The target was 30S ribosomal protein S18 from Alphaproteobacteria.

Target sequence: MKSRKTKFNKRGQSPLAKLSLFQKNDLRFSKKCPFSKKNAEVIDYKNVKLLRRYLTENNKILSSKITSVSQGSQRKLAAEIKKAKILGLI

Starting antibody Fv, with each chain numbered sequentially: VH: EVQLVESGGGLVQPGGSLRLSCAASGYTGSDLFIHWVRQAPGKGLEWVGMIFLSKGLTRFNPNFKDRFTISADTSKNTAYLQMNSLRAEDTAVYYCATLDVDTLALEYWGQGTLVTVSS VL: DIQMTQSPSSLSASVGDRVTITCKSSQSLDPFGDGINYLAWYQQKPGKAPKLLIYWQSKLQSGVPSRFSGSGSGTDFTLTISSLQPEDFATYYCQQLWDGPLTFGQGTKVEIK

Folding the sequences together gives this model.
């Protein structure tokens, strides 16, 4: 059992990160890791919408050079994307 | 501890239909991923498909997608395998198993249910 | 589709022997190059459901004796039984869990000599 997190229960835990203007335009131009912000979304395999935002059309993970995701968050993102794929969620 | 019980196997004629059930117990979470795996007599294991019970999301081995469907009743923690247009080569023991979120492997298996397709 | 090929198809061995079974995938099961391989090994005795032995190519499932071990990477994988016991006479399957359909090897039957 993965004791760290069992699921993404609260879709609203990071409401500021979900503003369409901010999310639509800032992922590729941000100088600061999106996941270090106060209201950042939780990186979790069940949050398929979040994970898909960090994938290319060929299902490759976007480079952290483009997204400014920190090294630690990039590793977590990759791990949760792999888990989601194996579980059949993406 | 998760327990899985398959049911609904039996003798059926070619061209017929059969619905198998996989009842899960001892599980209280929303993360139940049920896989169907079959084994023809004297042969190896073949993955049929899966369902994520709470969302109804399914994935299929392409060999079966036109004849088999998978569904669930979440109130009963039960997955179903509907098999149509059955052929003699579909004769097999049908297992259900859970894909575990921590091991990412098929950890708990049912006992299997035998489907025999013959005239 | 990822094809899984086991060898040998069968083998005969005595109690106490070291037994090695190989499994080859048609595509890498370490798709990110980080050393994690999505391959499992199962044991099946006649009339019984398969039992998980090894996951992530080398991790021993709880309750499985330490004489079982998994190794390999990429496309080439090995299950080893270091000292065969009477209860180990069974058929063994590998399975890739990276990409659907989640294919199994054809199996290796381990028989008593």
């Amino acid at each position: 059992m993965k004791s760290r997190k069992t699921k993404f229960n609260k879709r609203g835990q990071s409401p500021l990160a979900k503003l369409s203007l901010f999310q639509k335009n800032d992922l590729r131009f941000s100088k600061k890791c999106p996941f270090s912000k106060k209201n950042a979304e939780v990186i979790d395999y069940k949050n398929v919408k979040l994970l898909r935002r960090y994938l290319t059309e060929n299902n490759k993970i976007l480079s952290s050079k483009i997204t400014s995701v920190s090294q630690g968050s990039q590793r977590k993102l990759a791990a949760e994307i792999k888990k989601a794929k194996i579980l059949g969620l993406i | 501890e998760v327990q899985l019980v398959e049911s609904g196997g039996g003798l059926v004629q070619p061209g017929g239909s059969l619905r198998l059930s996989c009842a899960a117990s001892g599980y209280t979470g929303s993360d139940l991923f049920i896989h169907w795996v079959r084994q023809a007599p004297g042969k190896g294991l073949e993955w049929v498909g899966m369902i994520f019970l709470s969302k109804g999301l399914t994935r299929f081995n392409p060999n079966f997608k036109d004849r088999f469907t998978i569904s669930a009743d979440t109130s009963k923690n039960t997955a179903y395998l509907q098999m149509n247009s059955l052929r003699a080569e579909d004769t097999a023991v049908y297992y259900c198993a859970t894909l575990d979120v921590d091991t990412l492997a098929l950890e708990y298996w049912g006992q299997g249910t035998l489907v025999t397709v013959s005239s | 589709d990822i094809q899984m090929t086991q060898s040998p198809s069968s083998l005969s061995a005595s109690v106490g022997d070291r037994v090695t079974i190989t499994c080859k995938s048609s595509q890498s099961l370490d798709p990110f190059g980080d050393g994690i391989n999505y391959l499992a090994w199962y044991q099946q005795k006649p009339g019984k459901a398969p039992k998980l032995l090894i996951y992530w190519q080398s991790k021993l499932q709880s309750g499985v004796p330490s004489r079982f071990s998994g190794s390999g990477s990429g496309t080439d994988f090995t299950l080893t039984i270091s000292s065969l016991q009477p209860e180990d006479f069974a058929t063994y399957y590998c399975q890739q869990l990276w990409d659907g359909p989640l294919t199994f090897g054809q199996g290796t039957k381990v028989e008593i000599k």

All structures and binding changes here were predicted by computation, and none was measured.

The first variant swapped heavy F to Q at position 33 and heavy R to N at position 59, and it scored far below the starting design. Heavy F33 had packed against target L87 and L89, while heavy R59 had hydrogen-bonded to the backbone of target G88. The variant could not be placed reliably, but glutamine plausibly offered too little hydrophobic surface and asparagine too little reach.

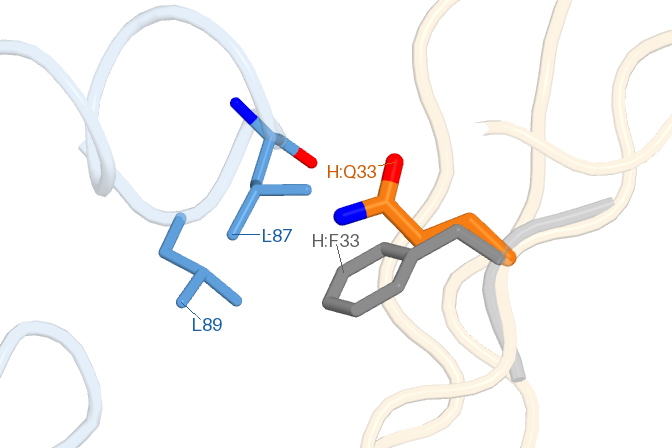
Heavy F to Q at position 33, overlaid on the earlier pose near target L87 and L89, with the old side chain gray, the new one orange and target residues blue. The close-ups each come from a single predicted structure, whose polar contacts are dashed; the text counts only contacts that most of the models share.

Heavy F to E at position 33, with light W to E at position 98, brought a large predicted loss. Light W98 had rested against target K85 and I86, its backbone hydrogen-bonded to K85. No dependable pose emerged. Both swaps replaced an aromatic ring with a charge, probably a poor match for the target's leucines and isoleucine.

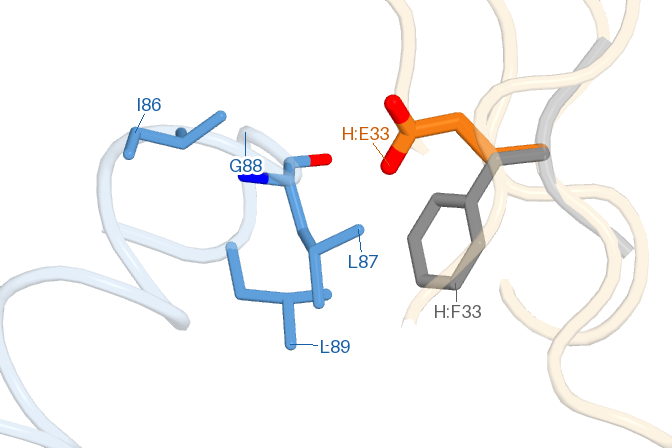
Heavy F to E at position 33, overlaid on the earlier pose near target I86, L87, G88 and L89.

A variant with heavy F to M at position 52, L to I at 99, D to I at 102 and L to V at 104 was inferior by the score. Heavy F52 had lain against target L89, heavy L99 against L87, and heavy L104 against K83, I86 and L87; heavy D102 had no stable partner. The new pose was uncertain. The replacements were all hydrophobic, which suggested that shape mattered too.

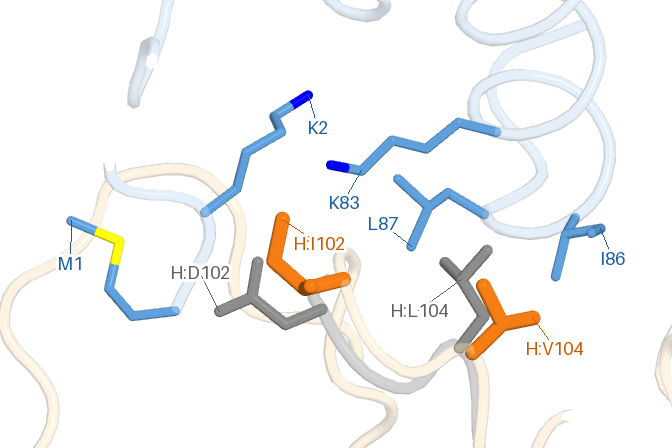
Heavy L to V at position 104 and D to I at 102, overlaid on the earlier pose near target K83, I86 and L87.

Swapping heavy D to Y at position 31 and R to N at 59, along with light F to M at 32 and Y to W at 38, was predicted to diminish binding. Heavy D31 had formed a salt bridge with target K46 and a hydrogen bond with Y45. Light F32 had packed on target I61 and K82, and light Y38 on I86. Without a trustworthy pose, no single swap could be blamed, though tyrosine could not have kept the salt bridge.

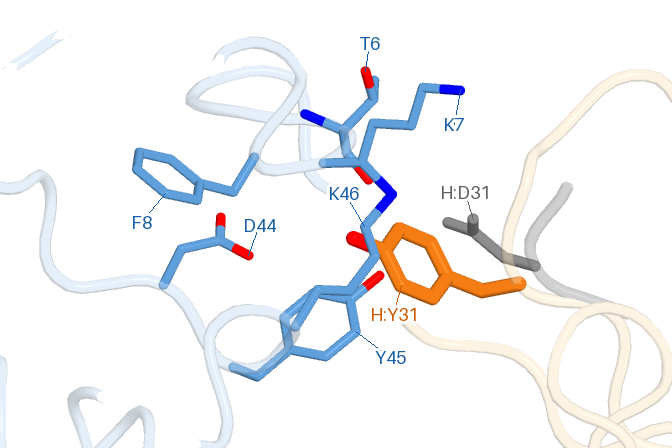
Heavy D to Y at position 31, overlaid on the earlier pose near target Y45 and K46.

Heavy D to W at position 102 and light D to Q at position 34 together scored far below the start. Light D34 had paired with target K82, whereas heavy D102 had made no lasting contact. The pose was unresolved, but removing acids beside a lysine-rich helix may have been costly, as may tryptophan's bulk.

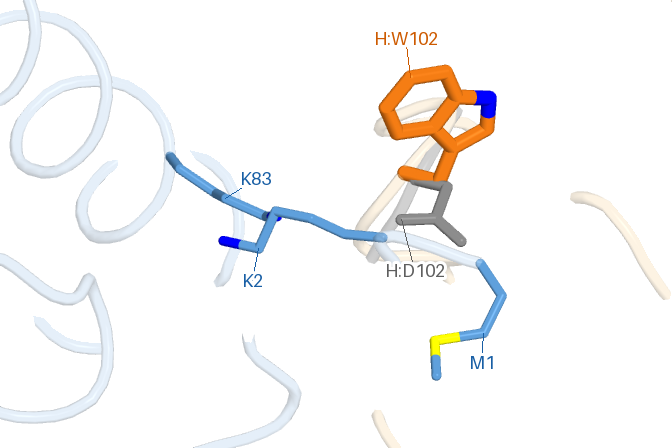
Heavy D to W at position 102, overlaid on the earlier pose near target M1, K2 and K83.

The next variant swapped heavy S to D at position 30, S to E at 54, K to R at 55 and L to T at 57, for a predicted gain. Heavy positions 54 and 55, previously without steady partners, now engaged target K46: E54 through a salt bridge, and R55 through packing and a hydrogen bond to its backbone. Heavy D30 made no stable contact, and heavy T57 only grazed target G88 and L89, where leucine had packed on L89. The added hold on K46 probably outweighed that lost packing. All four swaps were carried forward.

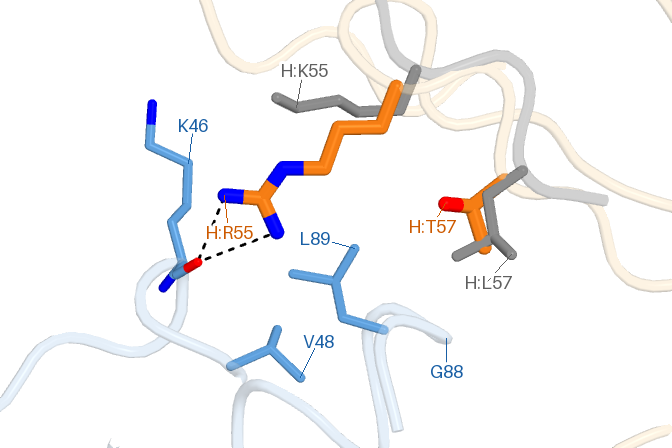
Heavy L to T at position 57 and K to R at 55, with target K46, V48, G88 and L89.

With heavy R to S at position 59 and light L to I at position 97, the variant scored below the best design so far. Heavy R59 had both packed on and hydrogen-bonded to target G88, while light L97 had just brushed I86. No pose was reliable, but serine was probably too short to stand in for arginine.

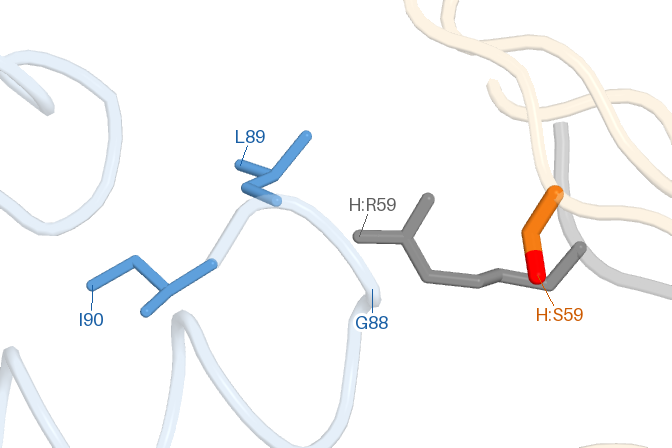
Heavy R to S at position 59, with target G88, L89 and I90.

Heavy F to R at position 33 plus light Y to F at position 38 gave a predicted loss. The antibody adopted a different pose. Heavy R33 packed on target L89 and hydrogen-bonded to its backbone but lacked phenylalanine's contact with L87. Light position 38 moved from target I86 to Y45 and L87. The new contacts apparently did not make up for the original fit.

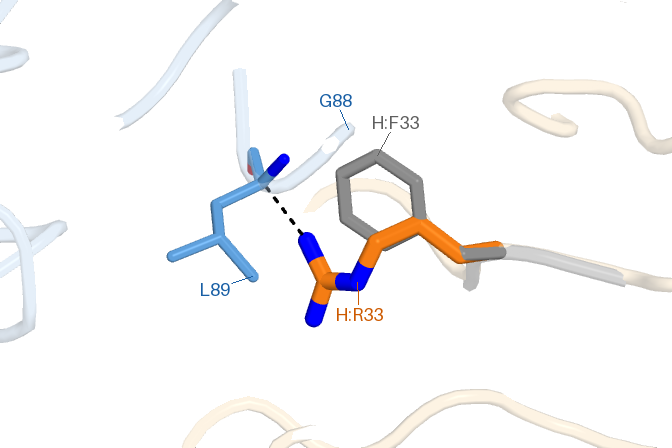
Heavy F to R at position 33 near target G88 and L89, with the old binder overlaid on the new pose.

Swapping heavy E to Q at position 54 and R to W at 59 was predicted to diminish binding sharply. Heavy E54 had supplied a salt bridge to target K46, and heavy R59 the bond to G88. The variant had no convincing pose; glutamine lacked the charge, and rigid tryptophan probably could not copy arginine's reach.

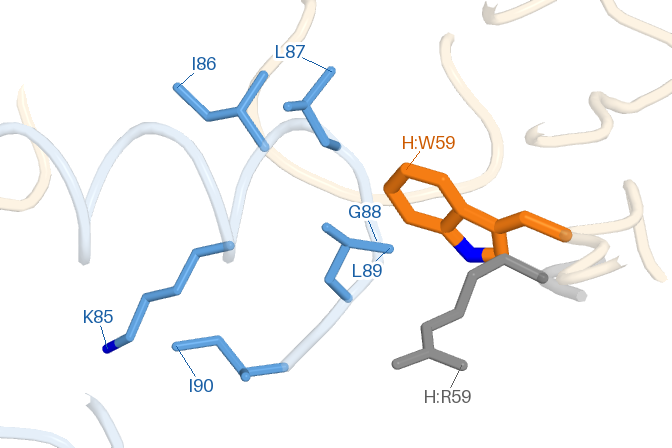
Heavy R to W at position 59, with target residues K85 through I90.

A variant carrying heavy A to S at position 105 and light P to R at position 101 was superior by the score. Neither position held a steady target contact before or after, so the effect was presumably indirect. Heavy D30 took over packing and salt bridging with target K46 from heavy D31, which also lost its bond to Y45, and heavy D102 gained a salt bridge with K83. Both swaps were kept.

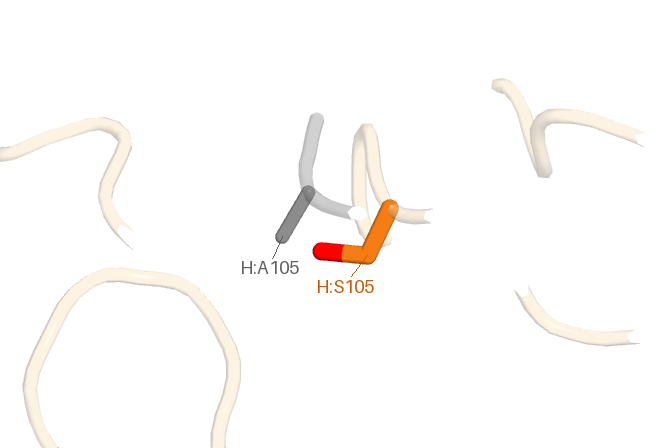
Heavy A to S at position 105, with no target residue close enough to draw.

Heavy R to K at position 59 and light F to S at position 32 left the score about level. Heavy K59 still packed on target G88, though without the hydrogen bond. Light S32 only skimmed target K82, where phenylalanine had covered K82, K85 and I86. The contacts did not explain why these losses cost so little, although lysine did preserve a long, positive side chain. Neither swap was kept.

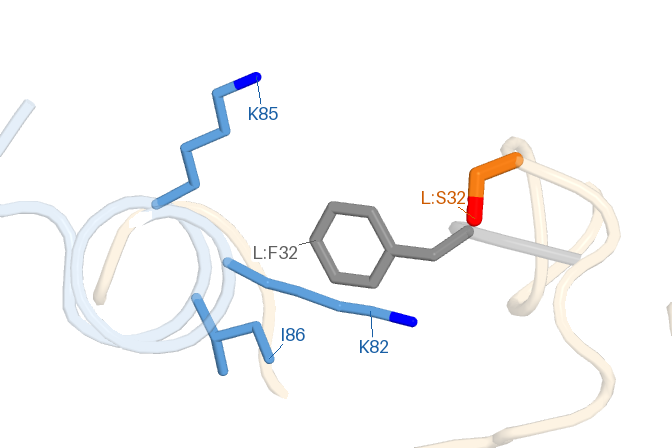
Light F to S at position 32, with target K82, K85 and I86.

Light L to G at position 97, with light D to F at 99, was inferior by the score. Light L97 had by then packed on target I86, which glycine hardly reached. Light F99 retained the backbone hydrogen bond to I86 but traded the one to K85 for packing. Light W98 lost its contact with K85, while heavy V101 gained one with L87. A looser grip on K85 and I86 was a plausible cause.

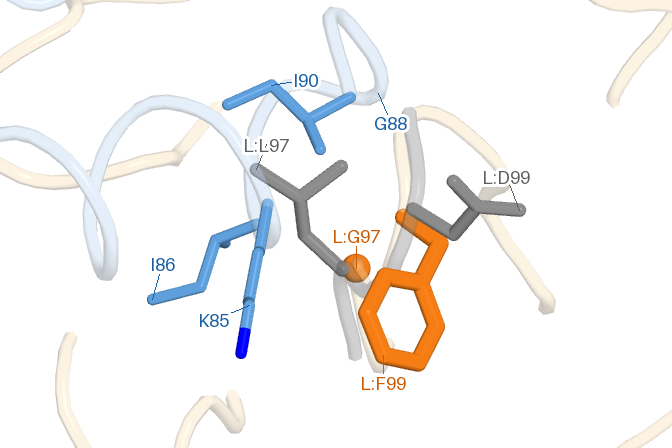
Light D to F at position 99 and L to G at 97, with target K85, I86, G88 and I90.

Heavy L to P at position 53 and light Q to A at position 57 were together predicted to boost binding. Neither position engaged the target steadily in either form, so direct contacts gave no explanation, though proline may have stiffened CDR-H2. This variant became the best design so far.

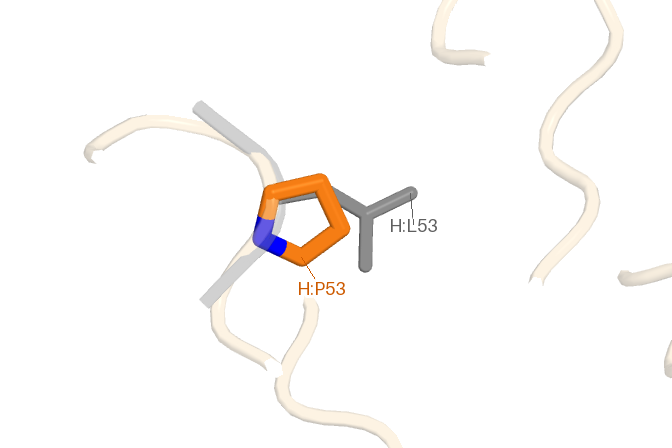
Heavy L to P at position 53, with no target residue near enough to show.

Swapping heavy D to S at position 30, P to L at 53 and D to E at 102, plus light P to H at 31, made no clear difference to the score. Heavy S30 gave up the salt bridge to target K46, while heavy E102 preserved the one to K83. Heavy position 53 and light position 31 still had no stable partners. Heavy R55 exchanged packing on target V48 for a bond to the K46 backbone, and heavy V101 lost its backbone bond to K83. The tie cast doubt on heavy P53 being essential, and these swaps were dropped.

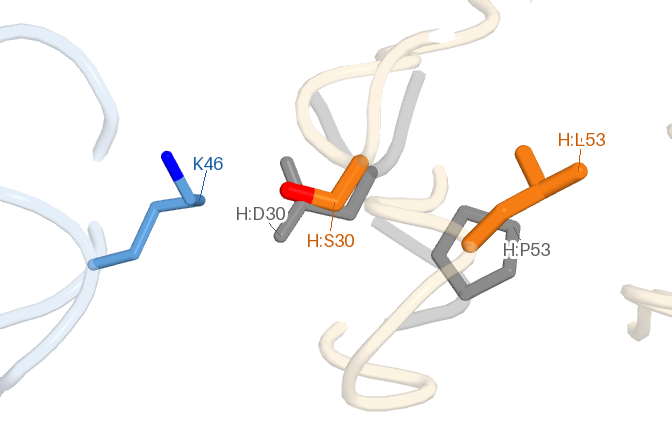
Heavy D to S at position 30 and P to L at 53, with target K46.

A large predicted loss followed heavy L to W at position 99 and V to E at 101, combined with light W to H at 98 and D to W at 99. Heavy L99 had lightly touched target L87, and heavy V101 had packed on Y45 and bonded to K83 through its backbone. The light pair had held target K85 and I86. No credible pose resulted, perhaps because the new tryptophans crowded both CDR3 loops.

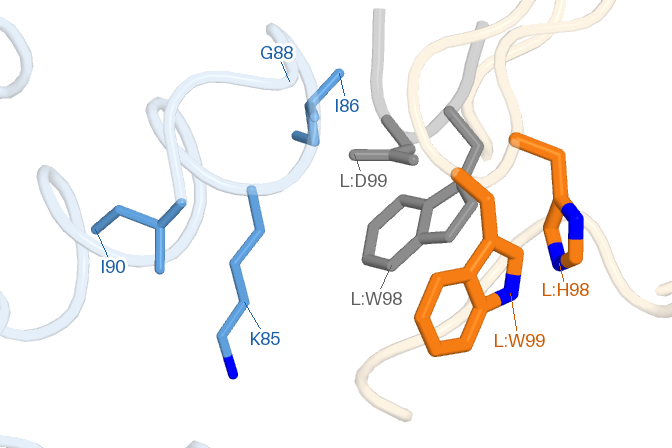
Light D to W at position 99 and W to H at 98, overlaid on the earlier pose near target K85, I86, G88 and I90.

Heavy D to E at position 30 and F to Y at 33 scored far below the best design so far. In an altered pose, heavy E30 merely grazed target K49, whereas aspartate had paired with K46. Heavy Y33 packed on target L89 and bonded to its backbone, but lost phenylalanine's contacts with Y45 and L87. Like the other replacements tried there, tyrosine added polarity, which this site seemed to disfavor.

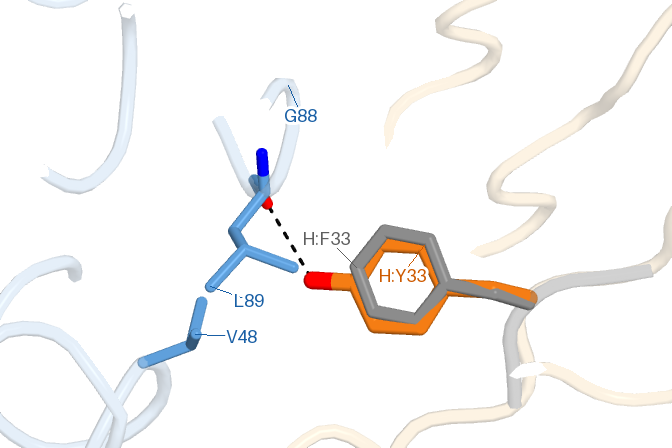
Heavy F to Y at position 33 near target V48, G88 and L89, with the old binder overlaid on the new pose.

The best design overall scored far above the start, with moderate confidence in its predicted interface. It carried heavy D30, P53, E54, R55, T57 and S105, and light A57 and R101.

Final sequence: VH: EVQLVESGGGLVQPGGSLRLSCAASGYTGDDLFIHWVRQAPGKGLEWVGMIFPERGTTRFNPNFKDRFTISADTSKNTAYLQMNSLRAEDTAVYYCATLDVDTLSLEYWGQGTLVTVSS VL: DIQMTQSPSSLSASVGDRVTITCKSSQSLDPFGDGINYLAWYQQKPGKAPKLLIYWASKLQSGVPSRFSGSGSGTDFTLTISSLQPEDFATYYCQQLWDGRLTFGQGTKVEIK

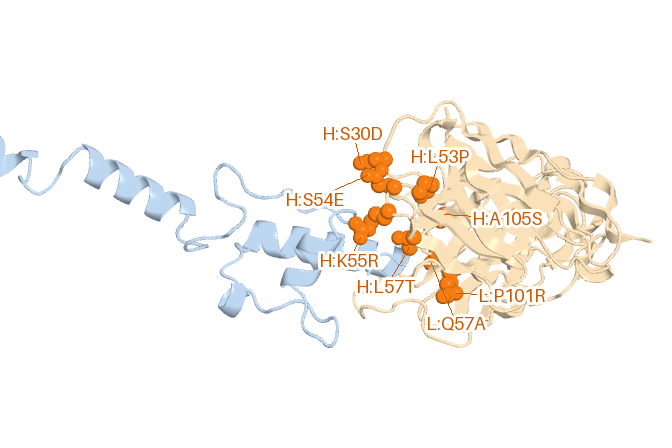
The final complex, with the target pale blue, the binder pale orange and side chains that differ from the start as orange spheres.

The predictions favored hydrophobic cover over target I86, L87 and L89, supplied by heavy F33, F52 and L104 and light Y38, L97 and W98. They also favored acids facing the surrounding lysines: heavy D30 at K46, heavy D102 (or glutamate) at K83, and light D34 at K82. A long, positive side chain at heavy position 59 suited target G88, and the CDR-L3 backbone bonded to K85 and I86. Swaps to avoid, by the score, were polar replacements of heavy F33 or light W98, uncharged residues at heavy position 59, and added bulk in the CDR3 loops. Every variant combined swaps, so each single-position preference remained an inference.